A tyrosine on a loop was the landmark of this site, lying where two of the binder's helices both met the target. The target was a SnoaL-like domain protein from Microbulbifer, possibly one domain of a longer chain, and the binder was an 81-residue minibinder. All structures and binding outcomes described here came from computation, not measurement.

Target sequence: MNKLCTFTLFLILGISVSAGAKTTSSINLESLVKAVNEAQNKAILATASINDLDKLFDMYTDNFVYVHEVYGGTYTRKELYGNAAKYITTKHYKLTEGRYKVLRILPGFGAAAVERLEVASGNIHLSVFEFEGNKVSKIIEYWE

Starting binder: SDEGFDRDEREILREFRRVARRARRAGLTAREFRRLLQRTARRLARAARSSEPEDPRAYSPQGMNVLIDLAVDGFERGEYD

Predicted complex (target, then binder):
């Protein structure tokens, strides 16, 4: 095969390889972060339901923890679920659009750094998501 | 306990109402008021840690977000005019 045929085939394979060159792990973490963000946003809307909350928490491990040192440290899966369920059933939530827009995701081994716009305030928030398989095991907040 | 949690929510909302009245007098926008409440919430959470509350859930990021959204909604609706 001449160099033009090889280059053309490599461009076709390159396009396919580029489209399929994203590793399952890289696409999985980026797609998973975006899906978690969408589920988090949905679960705190005025229209949020217990079903929305259950779908969100199905994306967390049984040992999931949330860490925000500014607000006093570590919160368990059970605490977060119980509070969120109370807020839904008592109609505390008022938002009509998502709280967070994902700006950037830096995936690593078993973790991703996630930069998000808090839409209503215009603040930029950094979080680190840790994973066990396809579920989030920890979220650590690095904003004040 | 749920009673302690509800008491803490009422206490935070009282402080947020004081801030809302000052923000209205100062002519702040809803976004500026939200940012001011976020600063107020952080101050209250730090103070609560020093008092070692039995049930800090109202002072959590989750709890403060809910109360800030409630207060900003009221501010946008004119509740502090």
């Amino acid at each position: 095969m001449n160099k033009l045929c090889t280059f053309t085939l490599f461009l076709i394979l390159g396009i396919s390889v580029s489209a399929g060159a994203k590793t399952t792990s890289s696409i999985n973490l980026e797609s998973l972060v975006k899906a978690v963000n969408e589920a988090q946003n949905k679960a705190i809307l005025a229209t949020a339901s217990i079903n929305d909350l259950d779908k969100l928490f199905d994306m967390y491990t049984d040992n999931f923890v949330y860490v925000h040192e500014v607000y006093g440290g570590t919160y368990t899966r059970k605490e977060l679920y119980g509070n969120a369920a109370k807020y839904i059933t008592t109609k505390h939530y008022k938002l009509t659009e998502g709280r967070y827009k994902v700006l950037r995701i830096l995936p690593g081994f078993g973790a991703a750094a996630v930069e998000r716009l808090e839409v209503a305030s215009g603040n930029i928030h950094l979080s680190v998501f840790e994973f066990e398989g396809n579920k989030v095991s920890k979220i650590i907040e690095y904003w004040e | 306990s749920d009673e302690g949690f509800d008491r803490d929510e009422r206490e935070i909302l009282r402080e947020f109402r004081r801030v809302a009245r000052r923000a209205r007098r100062a002519g702040l926008t809803a976004r500026e008021f939200r940012r001011l409440l976020q600063r107020t919430a952080r101050r209250l959470a730090r103070a609560a840690r020093s008092s070692e509350p039995e049930d800090p859930r109202a002072y959590s990021p989750q709890g403060m977000n809910v109360l800030i959204d409630l207060a900003v909604d009221g501010f946008e609706r004119g509740e502090y005019d």

That tyrosine, target Y71, touched R42 and A45 on the binder's second helix and P61 and M64 on its third. The second helix also reached target residues E118 to N123, while the third ran past target Y87 and H92 to L95. Each variant was made from the best design so far, called the reference, and compared with it.

## Variant 1: F5D

For F5D, the predicted outcome was essentially no change in affinity. In the binder's opening loop, F5 had rested against target K86 and Y87. Aspartate formed a salt bridge with K86 instead, while binder R57 came against Y87 and near the like charge of K86. These changes may have balanced out, and the starting design remained the reference.

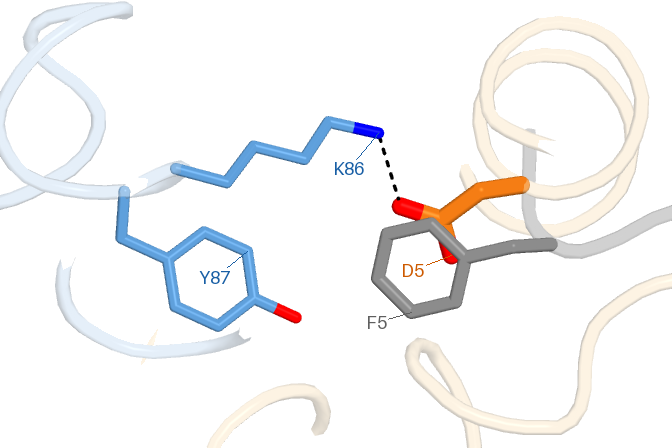
F5D near target K86 and Y87, with the old side chain in gray, the new one in orange and target residues in blue. In every panel, a dashed line is a polar contact in that particular model; only those that persist from model to model count as bonds in the text.

## Variant 2: Q62H

In the Q62H variant, predicted binding was about as strong as in the reference. On the third helix, Q62 had hydrogen bonded to target N83 and the backbone of L80. Histidine turned to target Y87 and Y93, touching both and hydrogen bonding to Y93. One set of partners apparently stood in for the other, and the mutation was not kept.

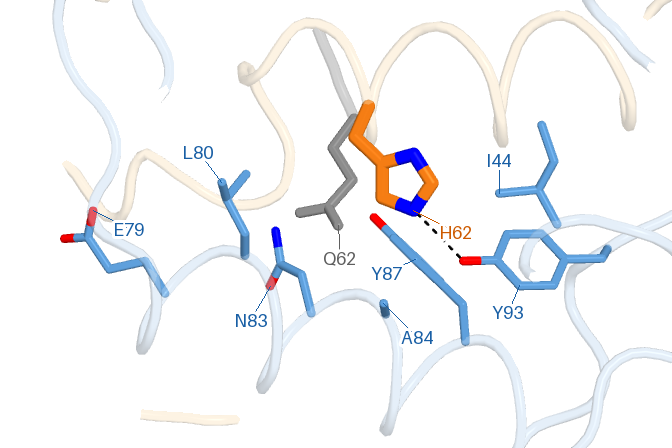
Q62H among target L80, N83, Y87 and Y93.

## Variant 3: L70R

L70R was worth a look, because it was predicted to impair binding. Binder L70, on the third helix, had lain against target K94. Arginine kept that contact and added a hydrogen bond to target H92, but placing a positive charge beside a lysine probably cost more than the bond returned. Leucine stayed.

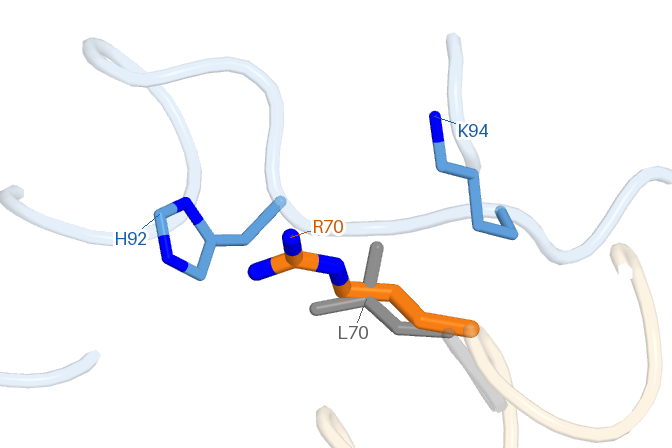
L70R beside target H92 and K94.

## Variant 4: Q38P

Q38P was flagged for a drop in predicted affinity. From the second helix, Q38 had hydrogen bonded to target E118 and N123, whereas proline only leaned on target E144. Neighboring binder R31 also shifted its backbone bonds from target V119 and A120 to S121. Proline has no polar side chain and tends to bend helices, and either could explain the loss. It was discarded.

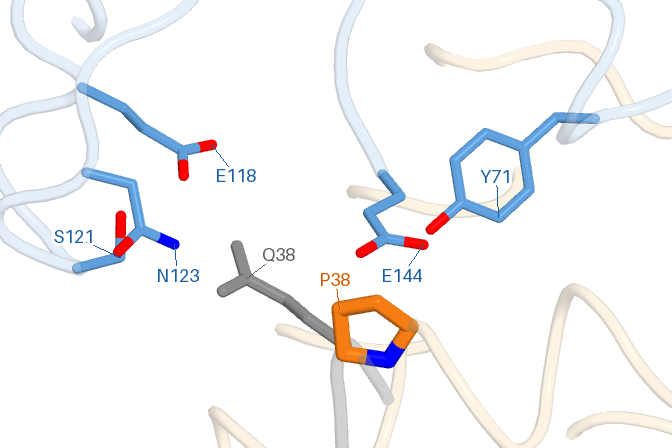
Q38P with target E118, N123 and E144.

## Variant 5: R35Y

Incorporating R35Y was predicted to reduce affinity. Also on the second helix, R35 had touched target S121 and hydrogen bonded to its backbone. Tyrosine found no lasting partner, and binder Q38 lost its bond to target N123. A flexible hydrogen bond donor seemed to suit this spot better than a stiff ring, so arginine stayed.

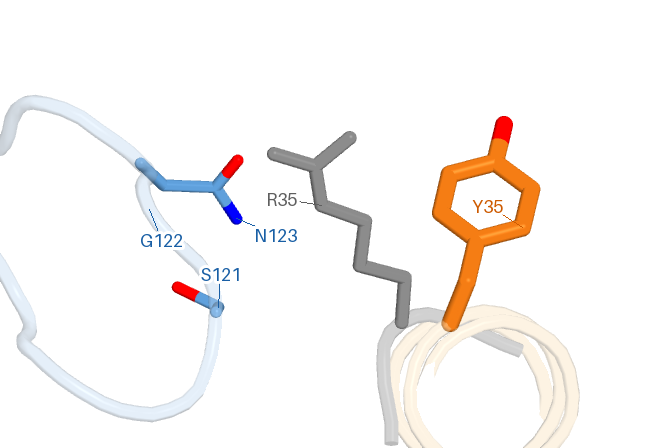
R35Y near target S121, G122 and N123.

## Variant 6: R31M

For R31M, the prediction was little or no change in affinity. R31, on the second helix, had hydrogen bonded to the backbone of target V119 and A120. Methionine kept only the contact with target S121. Those bonds were evidently dispensable, perhaps because water can satisfy an exposed backbone just as well. The reference stood.

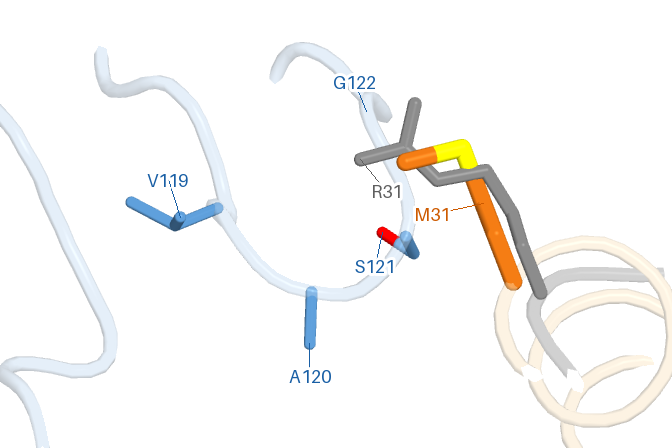
R31M beside target V119, A120 and S121.

## Variant 7: R57Q

The R57Q variant was predicted to bind more strongly than the reference. In the loop before the third helix, glutamine lay against target N83 much as arginine had. Elsewhere, binder R35 gained a hydrogen bond to target N123, and binder D6 lost its salt bridge with target K86. The local contact did not explain the gain, though removing a positive charge from the vicinity of K86 may have helped. This variant became the reference.

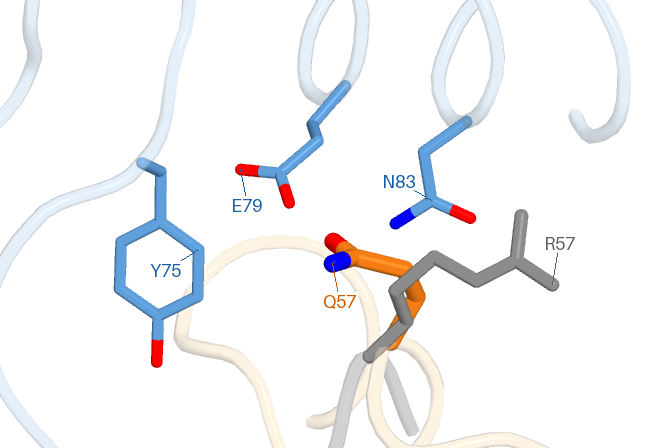
R57Q near target Y75, E79 and N83.

## Variant 8: A41I

A41I deserved a look, because it weakened predicted binding. A41, on the second helix, had only grazed target Y71, and isoleucine made no lasting contact with the target. The contacts left the loss unexplained, although a bulky, branched side chain might have fitted this part of the helix poorly. Alanine stayed.

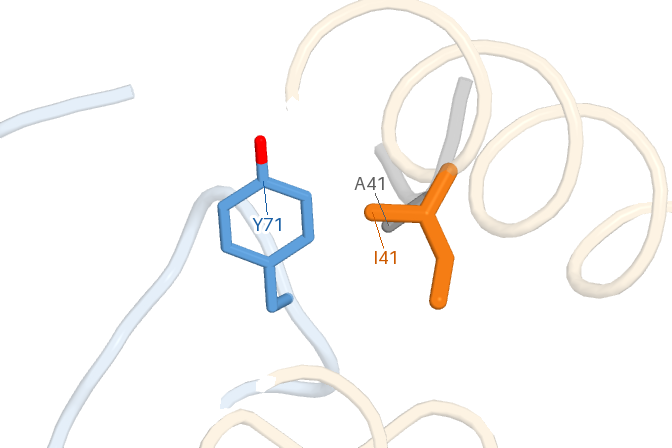
A41I next to target Y71.

## Variant 9: Q57A

Q57A came out roughly flat in predicted affinity. Alanine merely brushed target N83 and Y87, where glutamine had rested against N83. Since the binder's loop could spare most of this side chain, the earlier gain probably owed more to losing arginine than to acquiring glutamine. Q57 remained in the reference.

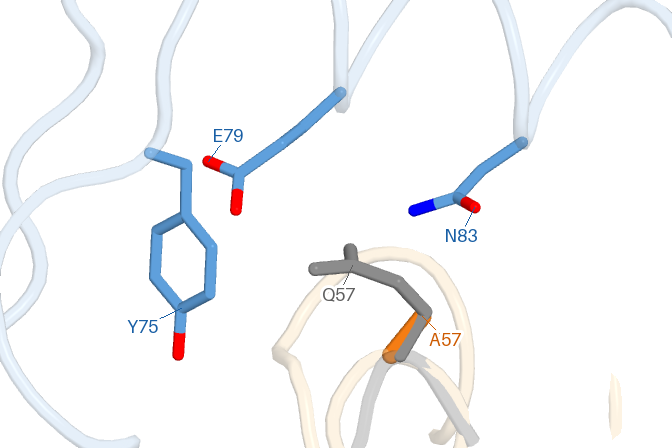
Q57A near target Y75, E79 and N83.

## Variant 10: P61M

Introducing P61M was expected to lower affinity. At the start of the third helix, P61 had nestled among target Y66, H68, Y71 and Y75. Methionine still touched Y66, H68 and Y71, but met Y75 through a backbone hydrogen bond, and binder R42 lost contact with Y71. Proline's compact, rigid ring stacks well against aromatic rings and suits the start of a helix, advantages that methionine probably gave up. The mutation was dropped.

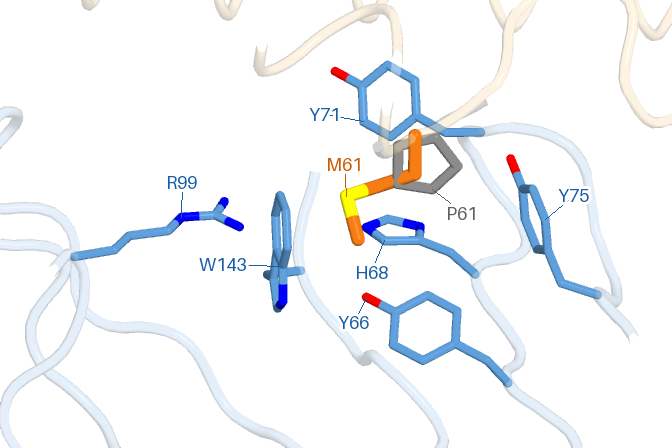
P61M among target Y66, H68, Y71 and Y75.

## Variant 11: N65Q+V66I

For N65Q+V66I, the predicted outcome was a large loss of affinity. On the third helix, N65 had scarcely reached target R99, whereas glutamine lay against it and formed a hydrogen bond. Isoleucine kept the contacts of binder V66 with target Y87, H92 and Y93. Nothing in these contacts explained the loss. Crowding by the larger side chains was possible, but neither mutation could be blamed alone, and both were discarded.

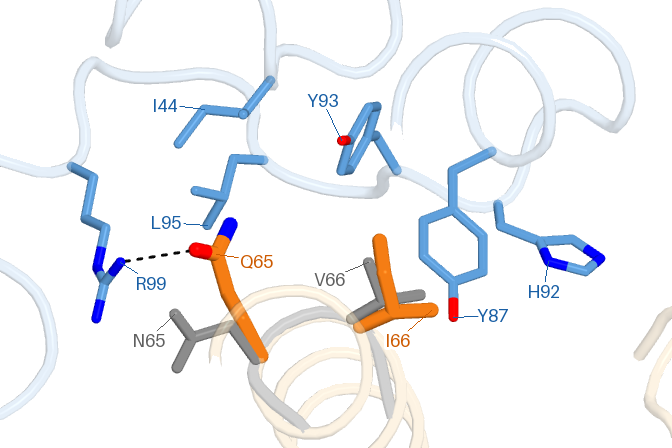
N65Q+V66I with target Y87, H92, Y93 and R99.

## Variant 12: A41S+P61K

In the A41S+P61K variant, predicted binding was far weaker than in the reference. Both binder positions had bordered target Y71, but the variant could not be placed reliably on the target, so its contacts were unknown. A charged lysine in the aromatic pocket was a plausible cause, though serine's share could not be separated. Neither was kept.

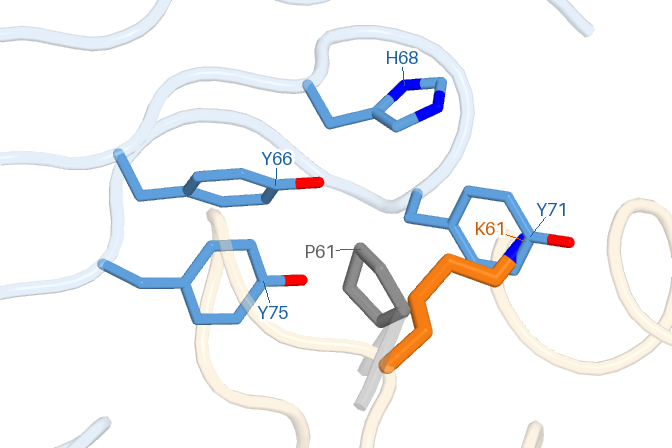
P61K laid onto the earlier design's pose, with target Y66, H68, Y71 and Y75.

## Variant 13: Q38E

Q38E was of interest because it left predicted binding about where it was. Glutamate kept the hydrogen bond to target N123 but put a negative charge beside target E118. Binder R34 formed a salt bridge with E118, perhaps offsetting the repulsion, while binder R35 lost its bond to N123. Glutamine stayed.

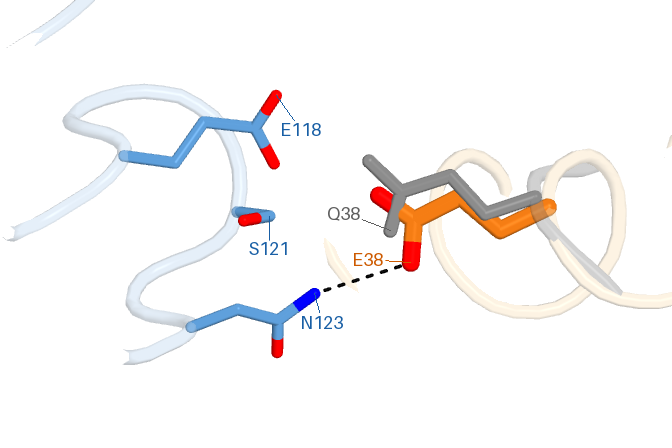
Q38E with target E118, S121 and N123.

## Variant 14: Q38L

Q38L was marked down in predicted affinity. Leucine only skimmed target Y71 and N123, giving up glutamine's hydrogen bonds, and binder R42 lost its bond to the backbone of target E144. Together with the proline and glutamate results, this suggested that position 38 needed a polar group able to reach N123. The reference was unchanged.

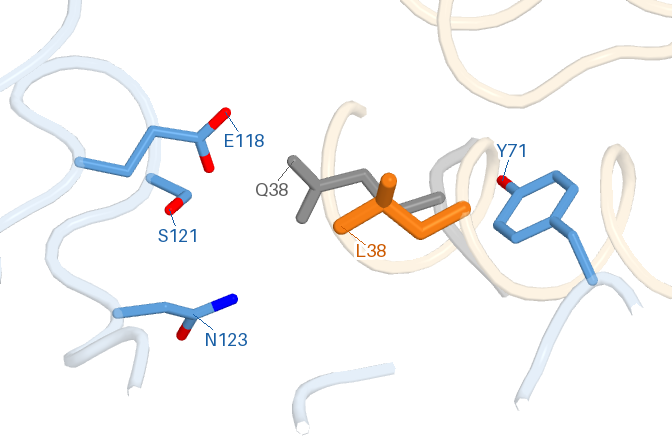
Q38L with target Y71, E118 and N123.

## Variant 15: E3S+R31V

Incorporating E3S+R31V was not predicted to alter affinity appreciably. Binder position 3, in the opening loop, had no stable contact before or after. Valine at 31 lost arginine's backbone bonds and made only glancing contact with target A120 and S121. As with methionine, those bonds seemed expendable. Neither mutation was carried forward.

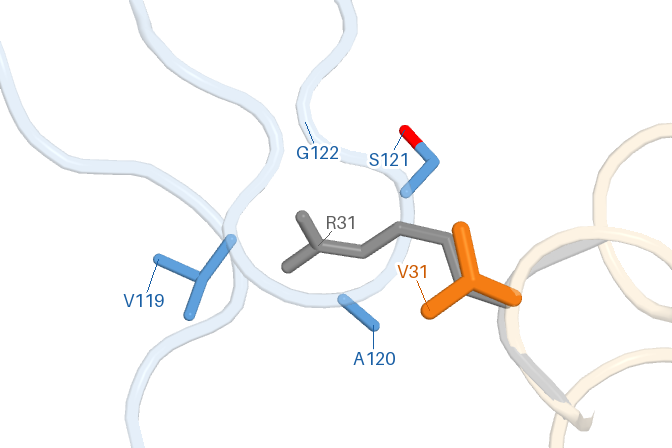
R31V beside target V119, A120 and S121.

## Variant 16: S60Q

For S60Q, the prediction was a large fall in affinity. Glutamine, like serine, touched target Y75 from just before the third helix, but the binder shifted on the target. Binder Q57 left target N83 and binder V66 left target H92, and a new salt bridge from binder R46 to target E144 did not rescue it. The longer side chain probably lacked room in the original pose. Serine stayed.

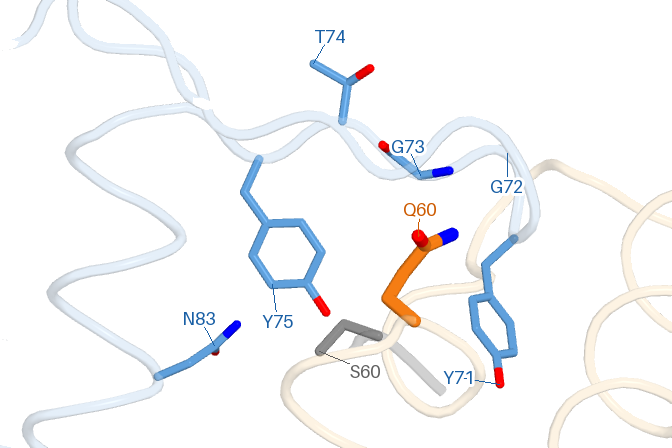
S60Q near target Y71, Y75 and N83.

## Variant 17: R42K

The R42K variant was predicted to bind about as strongly as the reference. On the second helix, lysine reproduced arginine's contacts with target V70, Y71 and E144, including the hydrogen bond to the E144 backbone. Either long, positively charged side chain seemed to serve, and arginine was retained.

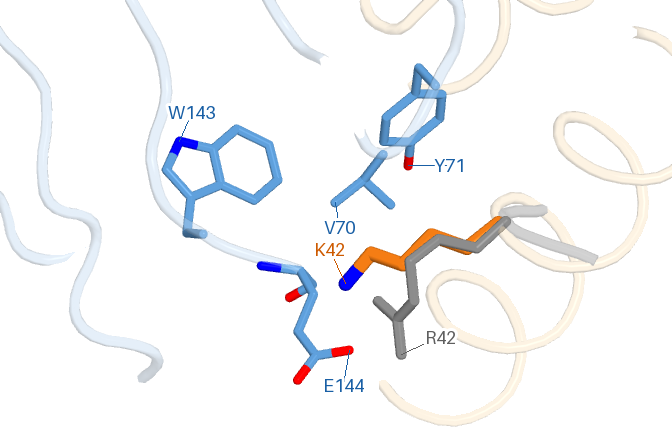
R42K with target V70, Y71 and E144.

## Variant 18: L70V

L70V was worth a look, because it was predicted to improve binding. Valine lay against target K94 as leucine had, and binder D73 came into contact with K94 too. The shorter, uncharged side chain may have let the third helix settle more closely, which also fitted the poor result with arginine. This variant, carrying R57Q and L70V, became the reference.

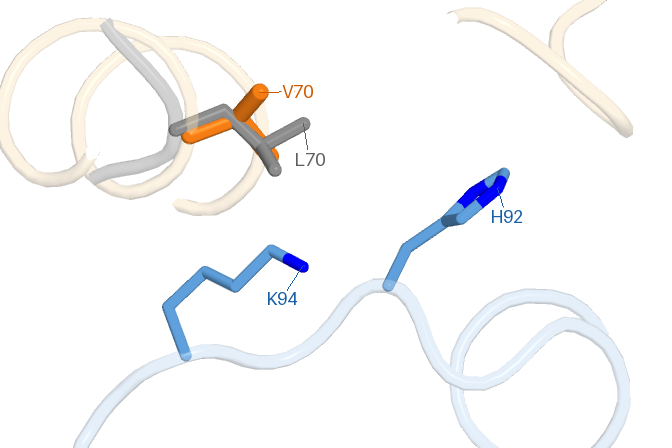
L70V beside target H92 and K94.

## Variant 19: F5L+Q57T

F5L+Q57T was flagged for a rise in predicted affinity. Binder F5 by then rested against target H92, and leucine did the same. Threonine at 57 hydrogen bonded to target N83, which glutamine had only touched, and also met target E79. Binder S1 and V70 gained contacts with H92, while binder D55 lost a salt bridge with target K86. Threonine's hydroxyl offered a plausible explanation, but the credit could not be divided between the mutations. Both were kept.

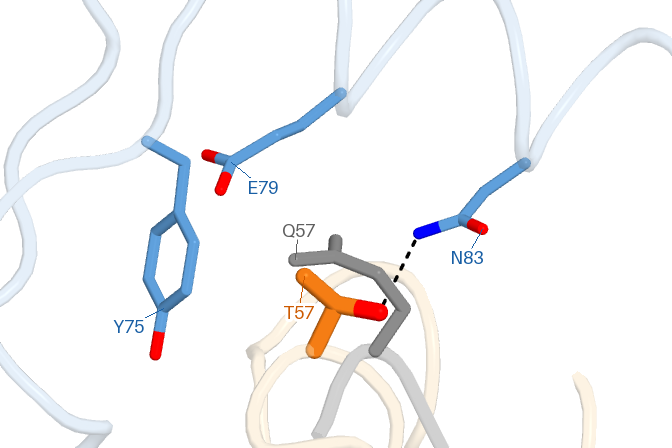
Q57T near target Y75, E79 and N83.

## The final design

The best design overall differed from the start by F5L+R57T+L70V. It was predicted to bind far better than the starting binder, and its interface was modelled with confidence.

Final binder: SDEGLDRDEREILREFRRVARRARRAGLTAREFRRLLQRTARRLARAARSSEPEDPTAYSPQGMNVLIDVAVDGFERGEYD

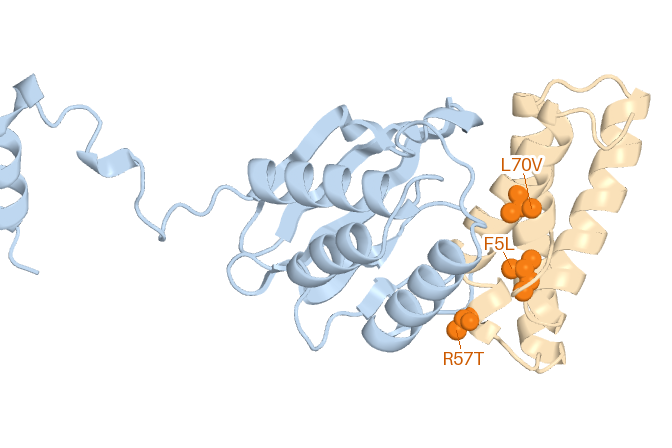
The final complex, with the target in pale blue, the binder in pale orange and the side chains that differ from the start as orange spheres.

## What the target wanted

The predictions favored a close fit in the aromatic pocket of target Y66, H68, Y71 and Y75, with proline at binder 61, a small serine at 60 and alanine nearby at 41. On the second helix, they favored arginine at 35 for target S121, a polar glutamine or glutamate at 38 for target N123, and arginine or lysine at 42 for target Y71 and E144. Binder position 31 was tolerant, and 62 accepted glutamine or histidine.

Near target N83, the predictions favored an uncharged residue at binder 57, with threonine in the best design. Beside target K94, they favored a short hydrophobic residue at binder 70. They argued against arginine at 57 or 70, nonpolar residues at 38, tyrosine at 35, longer side chains at 41, 60 or 61, and enlarging 65 and 66 together. An added hydrogen bond did not reliably raise predicted affinity, and fit and neighboring charge often seemed to matter more.